# A nanobody against the helical face of a carrier domain

How does a binder take hold of a surface where oil and charge lie side by side? At this site, isoleucines, an alanine, a proline and a leucine offered nonpolar surface, interspersed with arginines, a histidine and acidic residues. Covering the nonpolar groups without stranding a charge away from water was the chemical problem.

The target was a carrier domain-containing protein from Actinosynnema sp. ALI-1.44: MGRRQDDSTIRQVIADVLGVESVSMSDNPFDLGLTSIQAIRICARIRHDLSLDPAPECLLGSATVAGFVATVRGRG

The starting binder was a nanobody: QVQLVETGGGLVQAGGSLRLSCATSGFISDDNFMGWYRQAPGKERELVASIWSGDRTYYADSVKGRFTISRDNAKNTISLEMNSLKPDDTAVYYCNIGNLLRGGQNNWGQGTQVTVSS

Folding the sequences together gives this model.
């Protein structure tokens, strides 16, 4: 499984849970309306779909989607 | 859907402790998240603690280090241990169960009142 495919999947999961068509790597999740429940759902889907173990606190604390993606893949 | 009954609330002095319980009527799977929420008068309901994906936890910053969520699958119960209580913790506390992958939650129960006096 390529790492670029994981990035695309993570971005699509974020978009799906937030109810938007797509997100860019430079987007700030809070500017897109992220809630704590959505952060939990995003992390649960990433764990389910990619077998990674993200923390919702990481997403809630990330300034950009890119920062979250980098953290998730570095831990996985 | 799943019936939820909250118990264990009461009046407590600041610095005190309470343990809330939530009895559920159905089996809970790893596809669910379980959460404790609270609502003070005039405010929106907020998530304070959750168990998700079987064994992962989440805590709101305002309660981290003071509250502990746990579950007992044999008894179908979810608990919230609340320590070092503050007047700002005064609220009605609710438990709820949602689906992590599809979204959505059960109907809310009556909740249990927690009142923290100074």
């Amino acid at each position: 499984m390529g790492r670029r495919q994981d990035d695309s999947t993570i971005r699509q999961v974020i978009a799906d849970v937030l109810g938007v068509e797509s997100v860019s790597m430079s987007d700030n999740p809070f500017d897109l309306g992220l809630t704590s429940i959505q952060a939990i759902r995003i992390c649960a889907r990433i764990r389910h779909d990619l077998s990674l173990d993200p923390a919702p606190e990481c997403l809630l604390g990330s300034a950009t989607v890119a920062g979250f993606v980098a953290t998730v893949r570095g831990r996985g | 859907q799943v019936q939820l009954v909250e118990t264990g609330g009461g009046l407590v002095q600041a610095g005190g402790s309470l343990r809330l319980s939530c009895a559920t009527s159905g089996f809970i799977s790893d596809d669910n998240f379980m959460g404790w929420y609270r609502q003070a008068p005039g405010k929106e309901r907020e998530l304070v603690a959750s168990i998700w994906s079987g064994d992962r936890t989440y805590y709101a910053d305002s309660v981290k280090g003071r509250f502990t969520i746990s579950r007992d699958n044999a008894k179908n119960t979810i608990s919230l241990e609340m320590n070092s209580l503050k007047p700002d913790d005064t609220a009605v506390y609710y438990c709820n169960i949602g689906n992590l992958l599809r979204g959505g939650q059960n109907n809310w129960g009556q909740g249990t009142q927690v009142t923290v006096s100074s």

Residues are numbered sequentially along each chain, not by an antibody scheme. Nothing here was measured: the structures were predicted, and every effect on binding was judged from a model's scoring of the interface.

At the start, the binder's CDR2 loop laid Trp52 and Tyr58 on either side of target Ile40, while its Arg56 formed a salt bridge with target Asp53. From CDR3, Leu100 rested on target Ala44, and Leu101 on target Arg45 and His48. Each candidate carried one or more binder mutations and was compared with the working design, the best up to that point.

## The CDR2 strand and the CDR3 loop

The first candidate combined Met34→Leu in CDR1, Trp52→Arg in CDR2 and Gly98→Leu in CDR3, and it scored below the starting design. Binder Met34 and Gly98 had made no steady contact, whereas Trp52 had covered target Ile40, Cys43, Ala44 and Pro56. The model could no longer place the nanobody reliably. A charge on that nonpolar patch was a plausible cause, though the mutations were not separated.

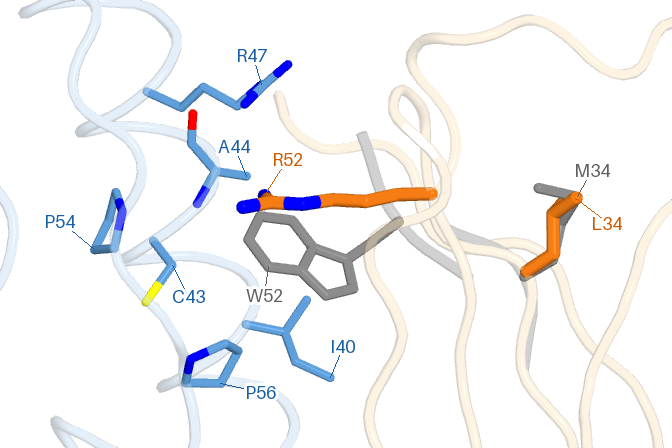
Trp52→Arg and Met34→Leu are overlaid on the earlier pose near target Ile40, Cys43, Ala44 and Pro56, with old side chains gray, new ones orange and target residues blue. In every panel, a dashed line is a polar contact in that particular model; the description keeps to bonds found in a majority of the models.

Ser50→Asp, in CDR2, was predicted to impair binding severely. The serine had only grazed target Ile40, and with aspartate no dependable pose emerged. A carboxylate beside an isoleucine would probably lose water without gaining a partner.

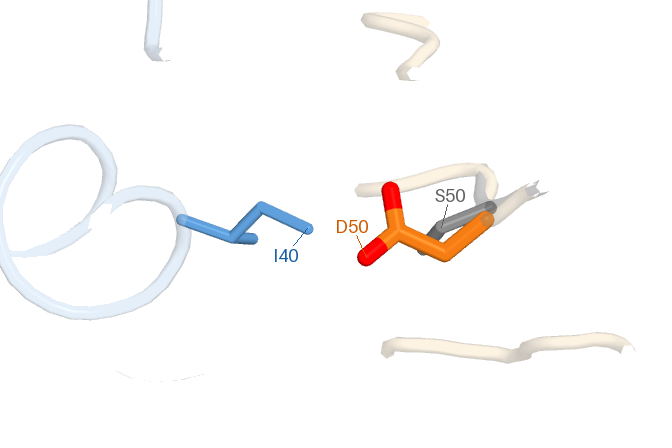
Ser50→Asp is superimposed on the earlier pose beside target Ile40.

Asp55→Glu in CDR2, together with Leu100→Phe and Leu101→Gly in CDR3, scored far below the working design. Binder Asp55 had no lasting contact, but the leucines had covered target Ala44, Arg45 and His48. Enlarging one and stripping away the other may have spoiled that fit, although the binding mode became too uncertain to tell.

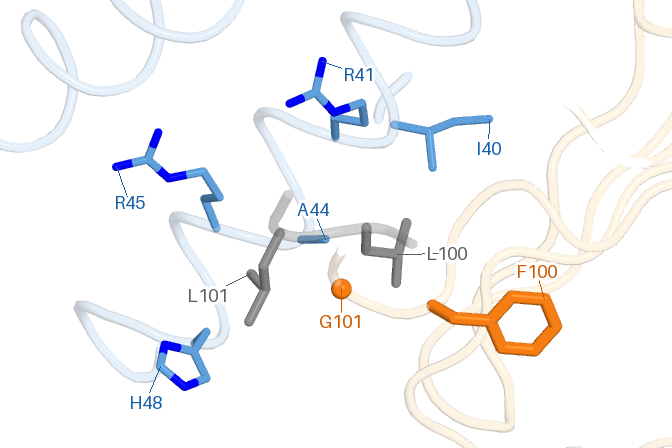
Leu100→Phe and Leu101→Gly are laid onto the earlier pose, facing target Ala44, Arg45 and His48.

Ser50→Ala was predicted to improve binding, and this candidate became the working design. Like serine, alanine merely brushed target Ile40. Elsewhere, the backbone of binder Leu101 gained a hydrogen bond to target Arg41, and binder Arg56 settled against target Arg47, while binder Trp52 lost touch with target Cys43 and Ala44. Taken with the aspartate result, this suggested that a less polar group suited the space beside Ile40.

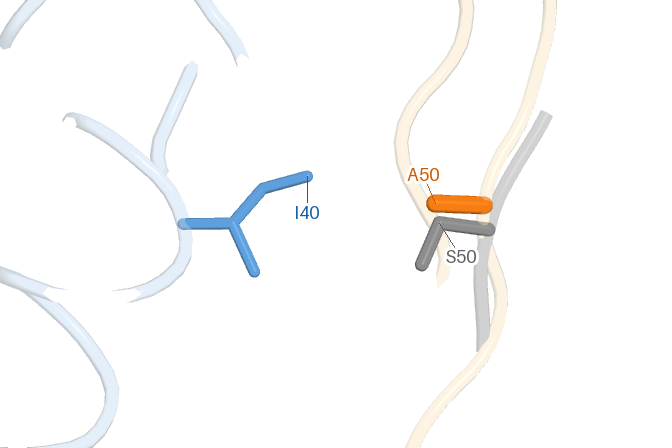
Ser50→Ala is shown next to target Ile40.

With Gly98→Asp, the candidate scored far below the new working design. The glycine had no steady partner, so lost side-chain contacts could not explain why the pose became unreliable. Perhaps the acid was poorly solvated there, or it disturbed the shape of CDR3.

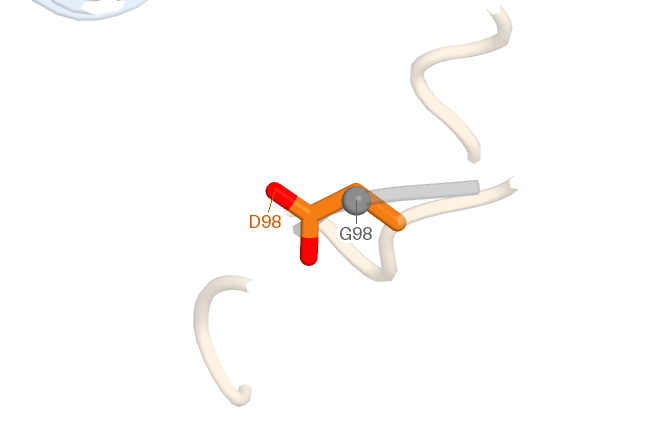
Gly98→Asp is placed on the earlier pose, with no target residue near enough to draw.

Tyr58→Lys and Tyr59→Val in CDR2, with Arg102→Phe in CDR3, were predicted to impair binding greatly, and left no trustworthy pose. Binder Tyr58 had spread across target Ser36, Ile40, Glu57 and Leu60, whereas binder Tyr59 and Arg102 had only skimmed target Glu57 and Arg41, respectively. Losing the ring at 58 was a likely contributor, but this candidate could not isolate it.

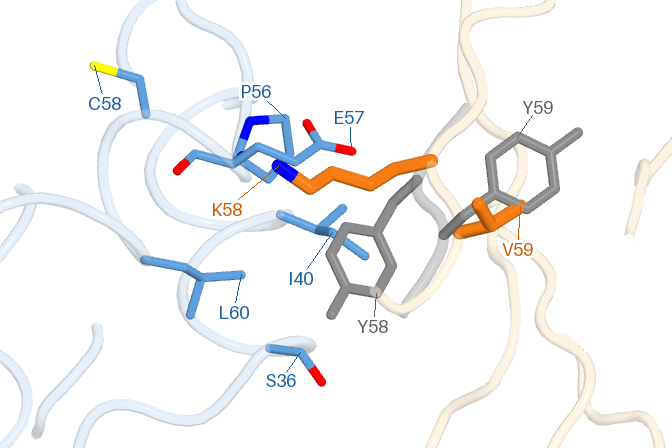
Tyr58→Lys and Tyr59→Val are overlaid on the earlier pose near target Ser36, Ile40, Glu57 and Leu60.

Leu101→Arg scored below the working design. The leucine had lain against target Arg45 and His48, its backbone bonded to target Arg41. Arginine gave up those contacts for a hydrogen bond to His48 and a salt bridge with target Asp49, and brought its positive charge close to Arg45. Binder Tyr58 also gained a hydrogen bond to target Ser36. In this setting, the new polar contacts apparently did not repay the losses.

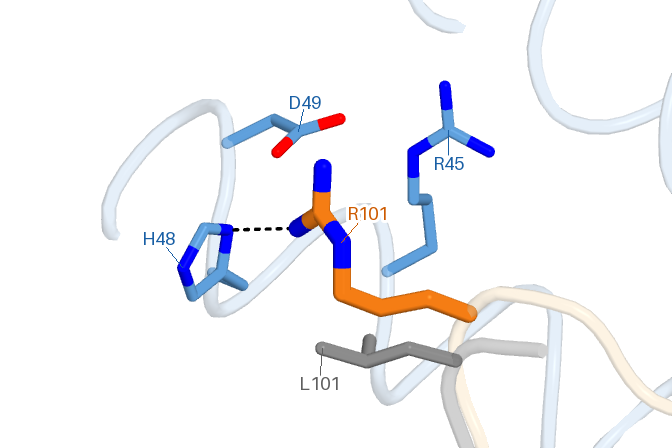
Leu101→Arg is shown among target Arg45, His48 and Asp49.

## The patch around target Ser36 and Ile40

Tyr58→Trp was predicted to impair binding. The larger ring still lay on target Ser36 and Ile40, but no longer on Glu57 or Leu60. In these surroundings it seemed to sit less well than tyrosine, despite its greater area.

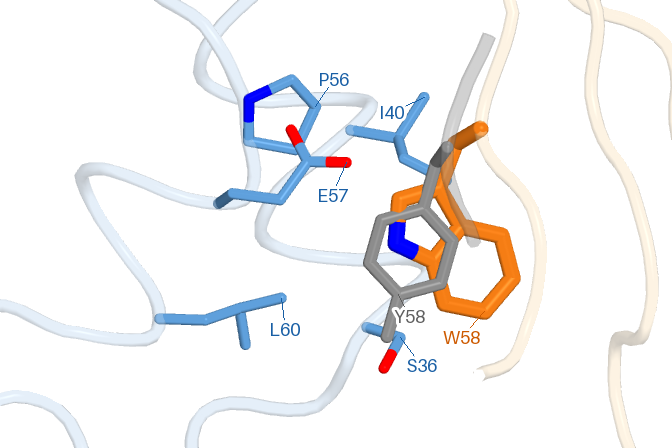
Tyr58→Trp is shown against target Ser36, Ile40, Pro56, Glu57 and Leu60.

Tyr58→Val scored far below the working design, and the model found no convincing placement. Valine is hydrophobic, but it was probably too short to span the surface from target Ser36 to Leu60 as tyrosine had.

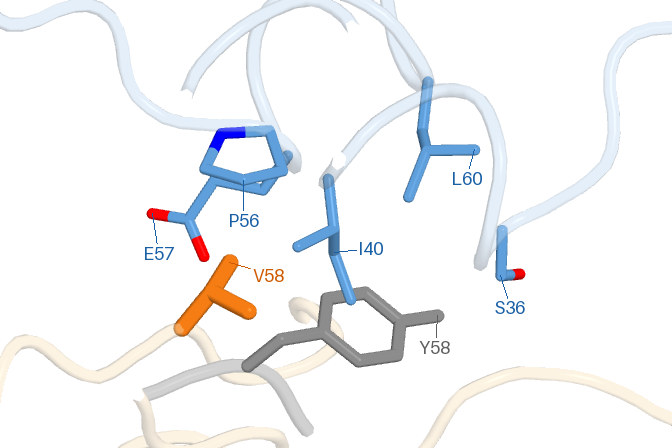
Tyr58→Val is shown with target Ser36, Ile40, Glu57 and Leu60.

For Tyr58→Ala, too, the prediction was a large loss of binding, with the pose unresolved. A methyl group could replace little of the ring's contact with target Ile40 and its neighbors. Together, these smaller residues suggested that the position needed a broad, flat side chain.

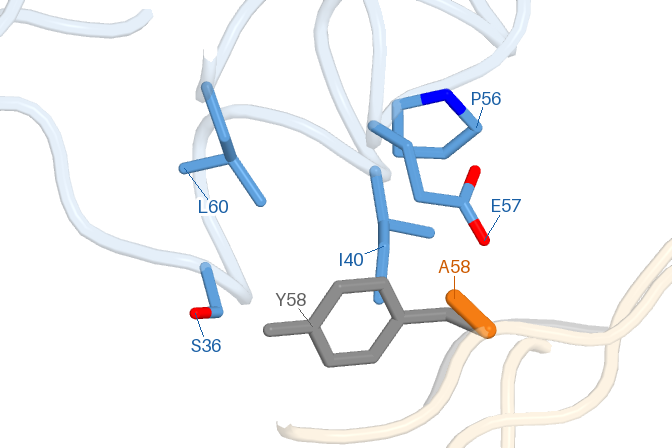
Tyr58→Ala is shown near target Ser36, Ile40, Glu57 and Leu60.

The next candidate joined Phe33→Ile in CDR1 with Tyr58→Trp and Leu101→Arg. It scored above the working design and replaced it, carrying all three mutations forward. Binder Phe33 had rested on target Ile37, whereas isoleucine lay on Ile40 and Arg41. Binder Trp58 covered target Ser36, Ile40 and Glu57. Binder Arg101 again met target His48 and Asp49, close to Arg45, but now kept the backbone hydrogen bond to Arg41.

Elsewhere, binder Ser53 gained a hydrogen bond to target Arg47, binder Leu100 shifted from target Ala44 to Arg45, and binder Tyr37 left target Ile37. So two mutations that had each scored lower alone belonged to a higher-scoring combination. Ile33 may have reseated the nanobody to accommodate them, but it was never tried by itself.

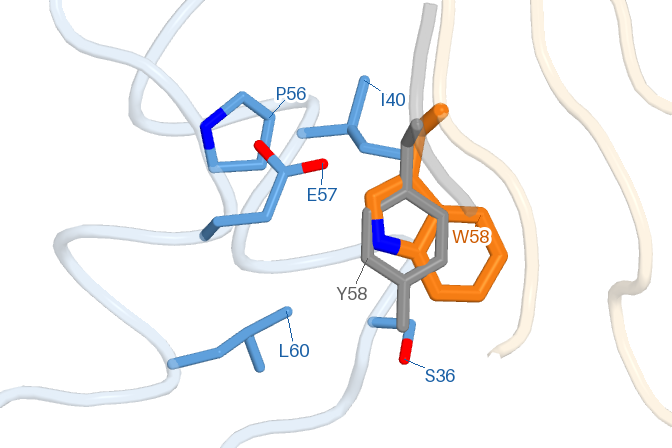
Tyr58→Trp, one mutation of this combination, is shown against target Ser36, Ile40 and Glu57.

The reversal Trp58→Tyr was predicted to impair binding. Tyrosine regained target Leu60, but binder Ile33 traded target Arg41 for Ile37, binder Leu100 left target Arg45, and binder Arg101 lost its salt bridge with target Asp49. The preference between the rings had flipped, which suggested that it depended on how the other loops were seated.

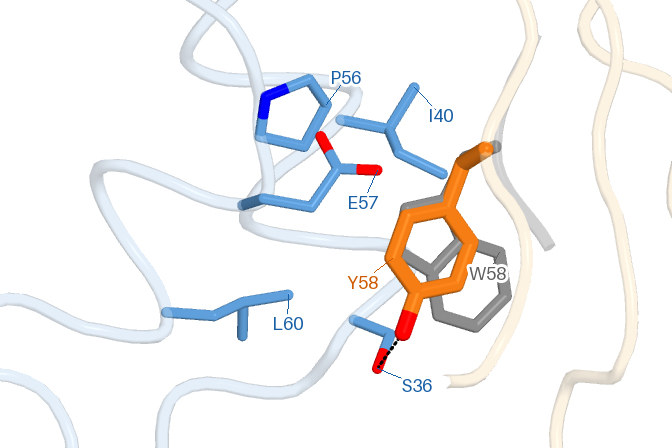
Trp58→Tyr is shown with target Ser36, Ile40, Glu57 and Leu60.

Ile33→Met, Trp52→Arg and Trp58→Tyr together scored far below the working design, with no credible pose. Each replaced a binder residue that had touched target Ile40, so that isoleucine's covering was altered from several sides at once. Arg52 had again appeared in a lower-scoring candidate, though again not alone.

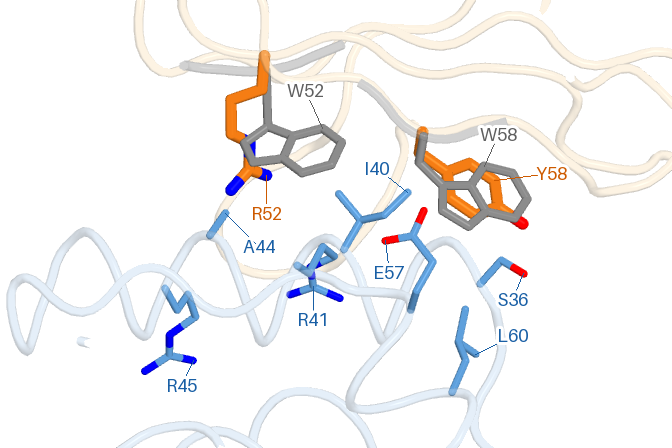
Trp58→Tyr and Trp52→Arg are laid onto the earlier pose near target Ser36, Ile40, Ala44 and Glu57.

## The charged rim and the neighboring nonpolar surface

Ser53→Arg and Arg56→Asn in CDR2, with Gly103→Glu in CDR3, were predicted to impair binding sharply. Binder residue 53 lost its hydrogen bond to target Arg47 and only brushed target His48. Binder Asn56 hydrogen-bonded to Arg47, but the salt bridge with target Asp53 was gone. Binder Glu103 paired with target Arg41, which glycine had scarcely reached.

Binder Lys64 and Trp58 also made new polar contacts with target Glu57. Meanwhile, binder Trp52 came off target Pro56, binder Leu100 left target Arg45, and binder Ile33 exchanged target Arg41 for Ile37. The new charge pairs, probably exposed to water, did not appear to compensate for the disrupted fit.

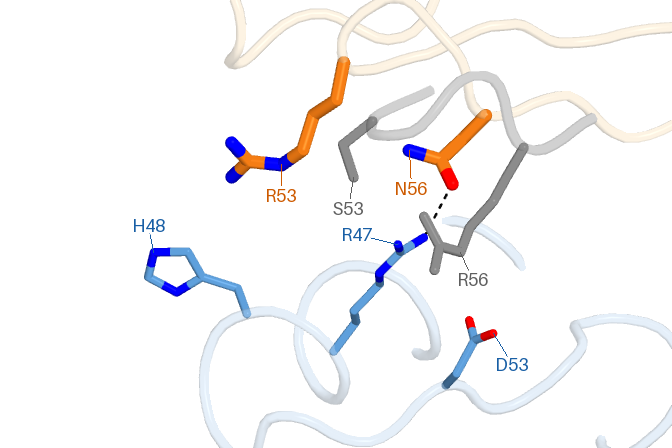
Arg56→Asn and Ser53→Arg are shown beside target Arg47, His48 and Asp53.

Gly98→Thr scored above the working design and was carried forward. Where glycine had made no steady contact, threonine rested on target Ile37. Binder Trp52 and Leu100 both regained target Ala44, and binder Arg56 lay closer against target Asp53. A small, neutral, branched residue seemed to fill the gap without the charge of aspartate, and it may also have steadied the loop.

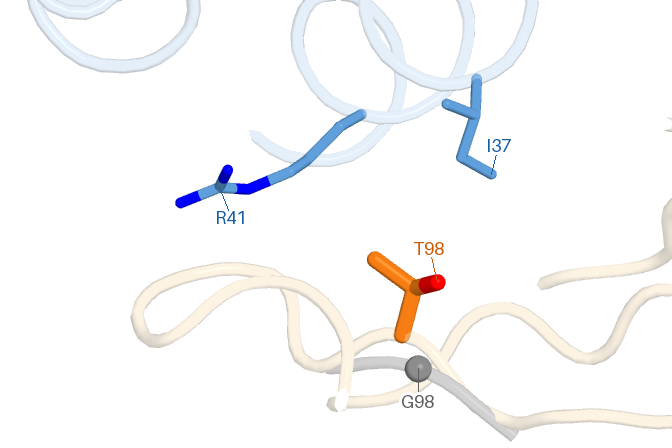
Gly98→Thr is shown near target Ile37 and Arg41.

Arg101→Thr left predicted binding essentially unchanged, so the working design kept arginine. Threonine lost the contacts with target His48 and Asp49, but also escaped the like charge of target Arg45. The backbone hydrogen bond to target Arg41 remained. The arginine's attractions and repulsion may have roughly cancelled.

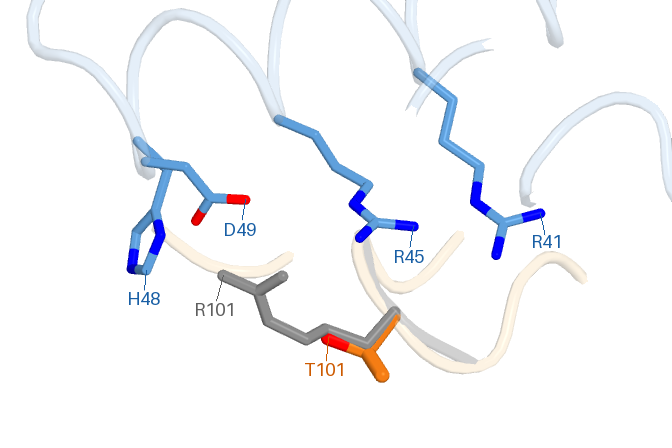
Arg101→Thr is shown with target Arg41, Arg45, His48 and Asp49.

Arg101→Lys likewise scored about level and was not adopted. Although positively charged, lysine did not reproduce the salt bridge with target Asp49, keeping only the backbone bond to target Arg41. That bond, missing when Leu101→Arg alone had scored lower, seemed to matter more than the side chain's polar contacts.

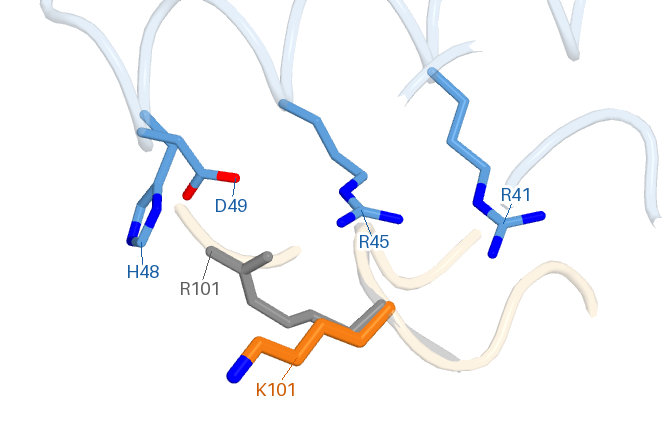
Arg101→Lys is shown with target Arg41, Arg45, His48 and Asp49.

Ile33→Arg was predicted to impair binding heavily, and the model lost confidence in the pose. Isoleucine had nestled against target Ile40 and Arg41. An arginine there would presumably bury a charge between a hydrocarbon and another positive group.

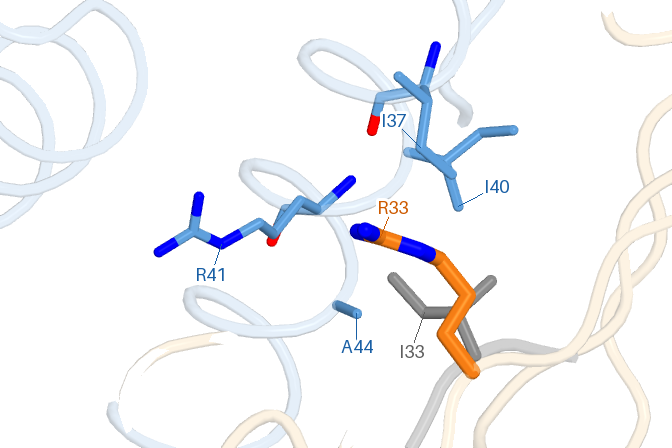
Ile33→Arg is superimposed on the earlier pose near target Ile37, Ile40, Arg41 and Ala44.

Trp58→Phe scored about the same as the working design, which retained tryptophan. Phenylalanine preserved the contacts with target Ser36, Ile40, Pro56 and Glu57, and added Leu60. An aromatic face evidently sufficed here without the indole's extra size or its hydrogen-bond donor.

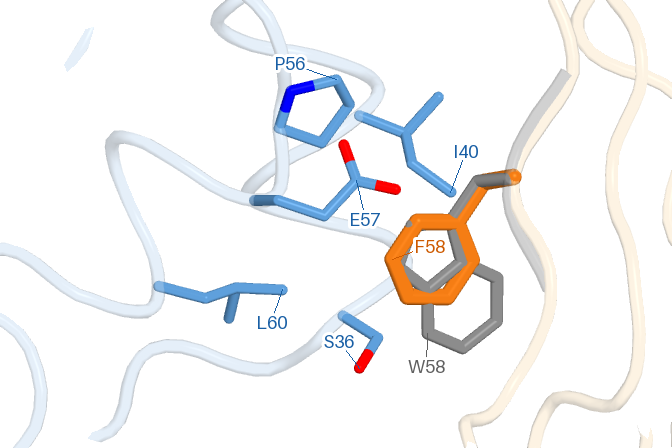
Trp58→Phe is shown against target Ser36, Ile40, Pro56, Glu57 and Leu60.

## The interface as a whole

The best design carried Phe33→Ile, Ser50→Ala, Tyr58→Trp, Gly98→Thr and Leu101→Arg. It scored far above the start, and its interface was predicted with confidence.

Its sequence was: QVQLVETGGGLVQAGGSLRLSCATSGFISDDNIMGWYRQAPGKERELVAAIWSGDRTWYADSVKGRFTISRDNAKNTISLEMNSLKPDDTAVYYCNITNLRRGGQNNWGQGTQVTVSS

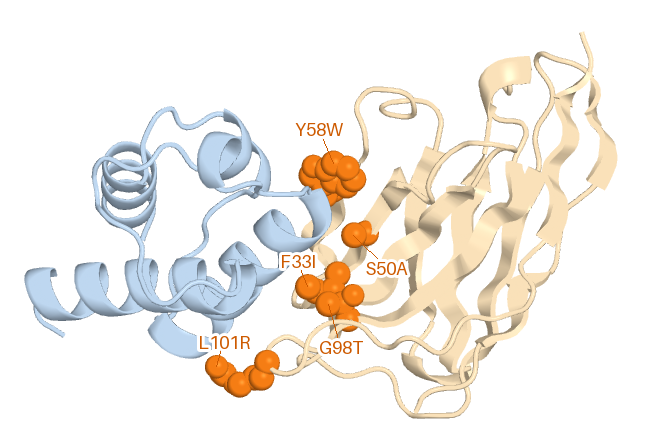
The final complex is shown with the target pale blue, the binder pale orange and the side chains that differ from the start as orange spheres.

For this target, the predictions favor a close, uncharged cover over Ile40. In the binder, that meant isoleucine at 33, alanine at 50, the original tryptophan at 52 and an aromatic ring at 58. Tryptophan and phenylalanine served about equally at 58, while the standing of tyrosine depended on the other mutations. Beside this core, binder Thr98 and framework Leu47 covered target Ile37, and binder Leu100 covered target Ala44.

At the rim, the predictions favor keeping the CDR3 backbone hydrogen-bonded to target Arg41, with arginine, lysine or threonine all acceptable at binder position 101. Binder Ser53 and Arg56 held target Arg47 and Asp53, respectively, although their separate contributions were not tested.

The changes to avoid, by the same predictions, are an acid at binder position 50 or 98, an arginine at 33 and probably at 52, and a small side chain at 58. An added salt bridge was no guarantee of a better score, and the modelled fit around target Ile37 and Ile40 was the safer guide.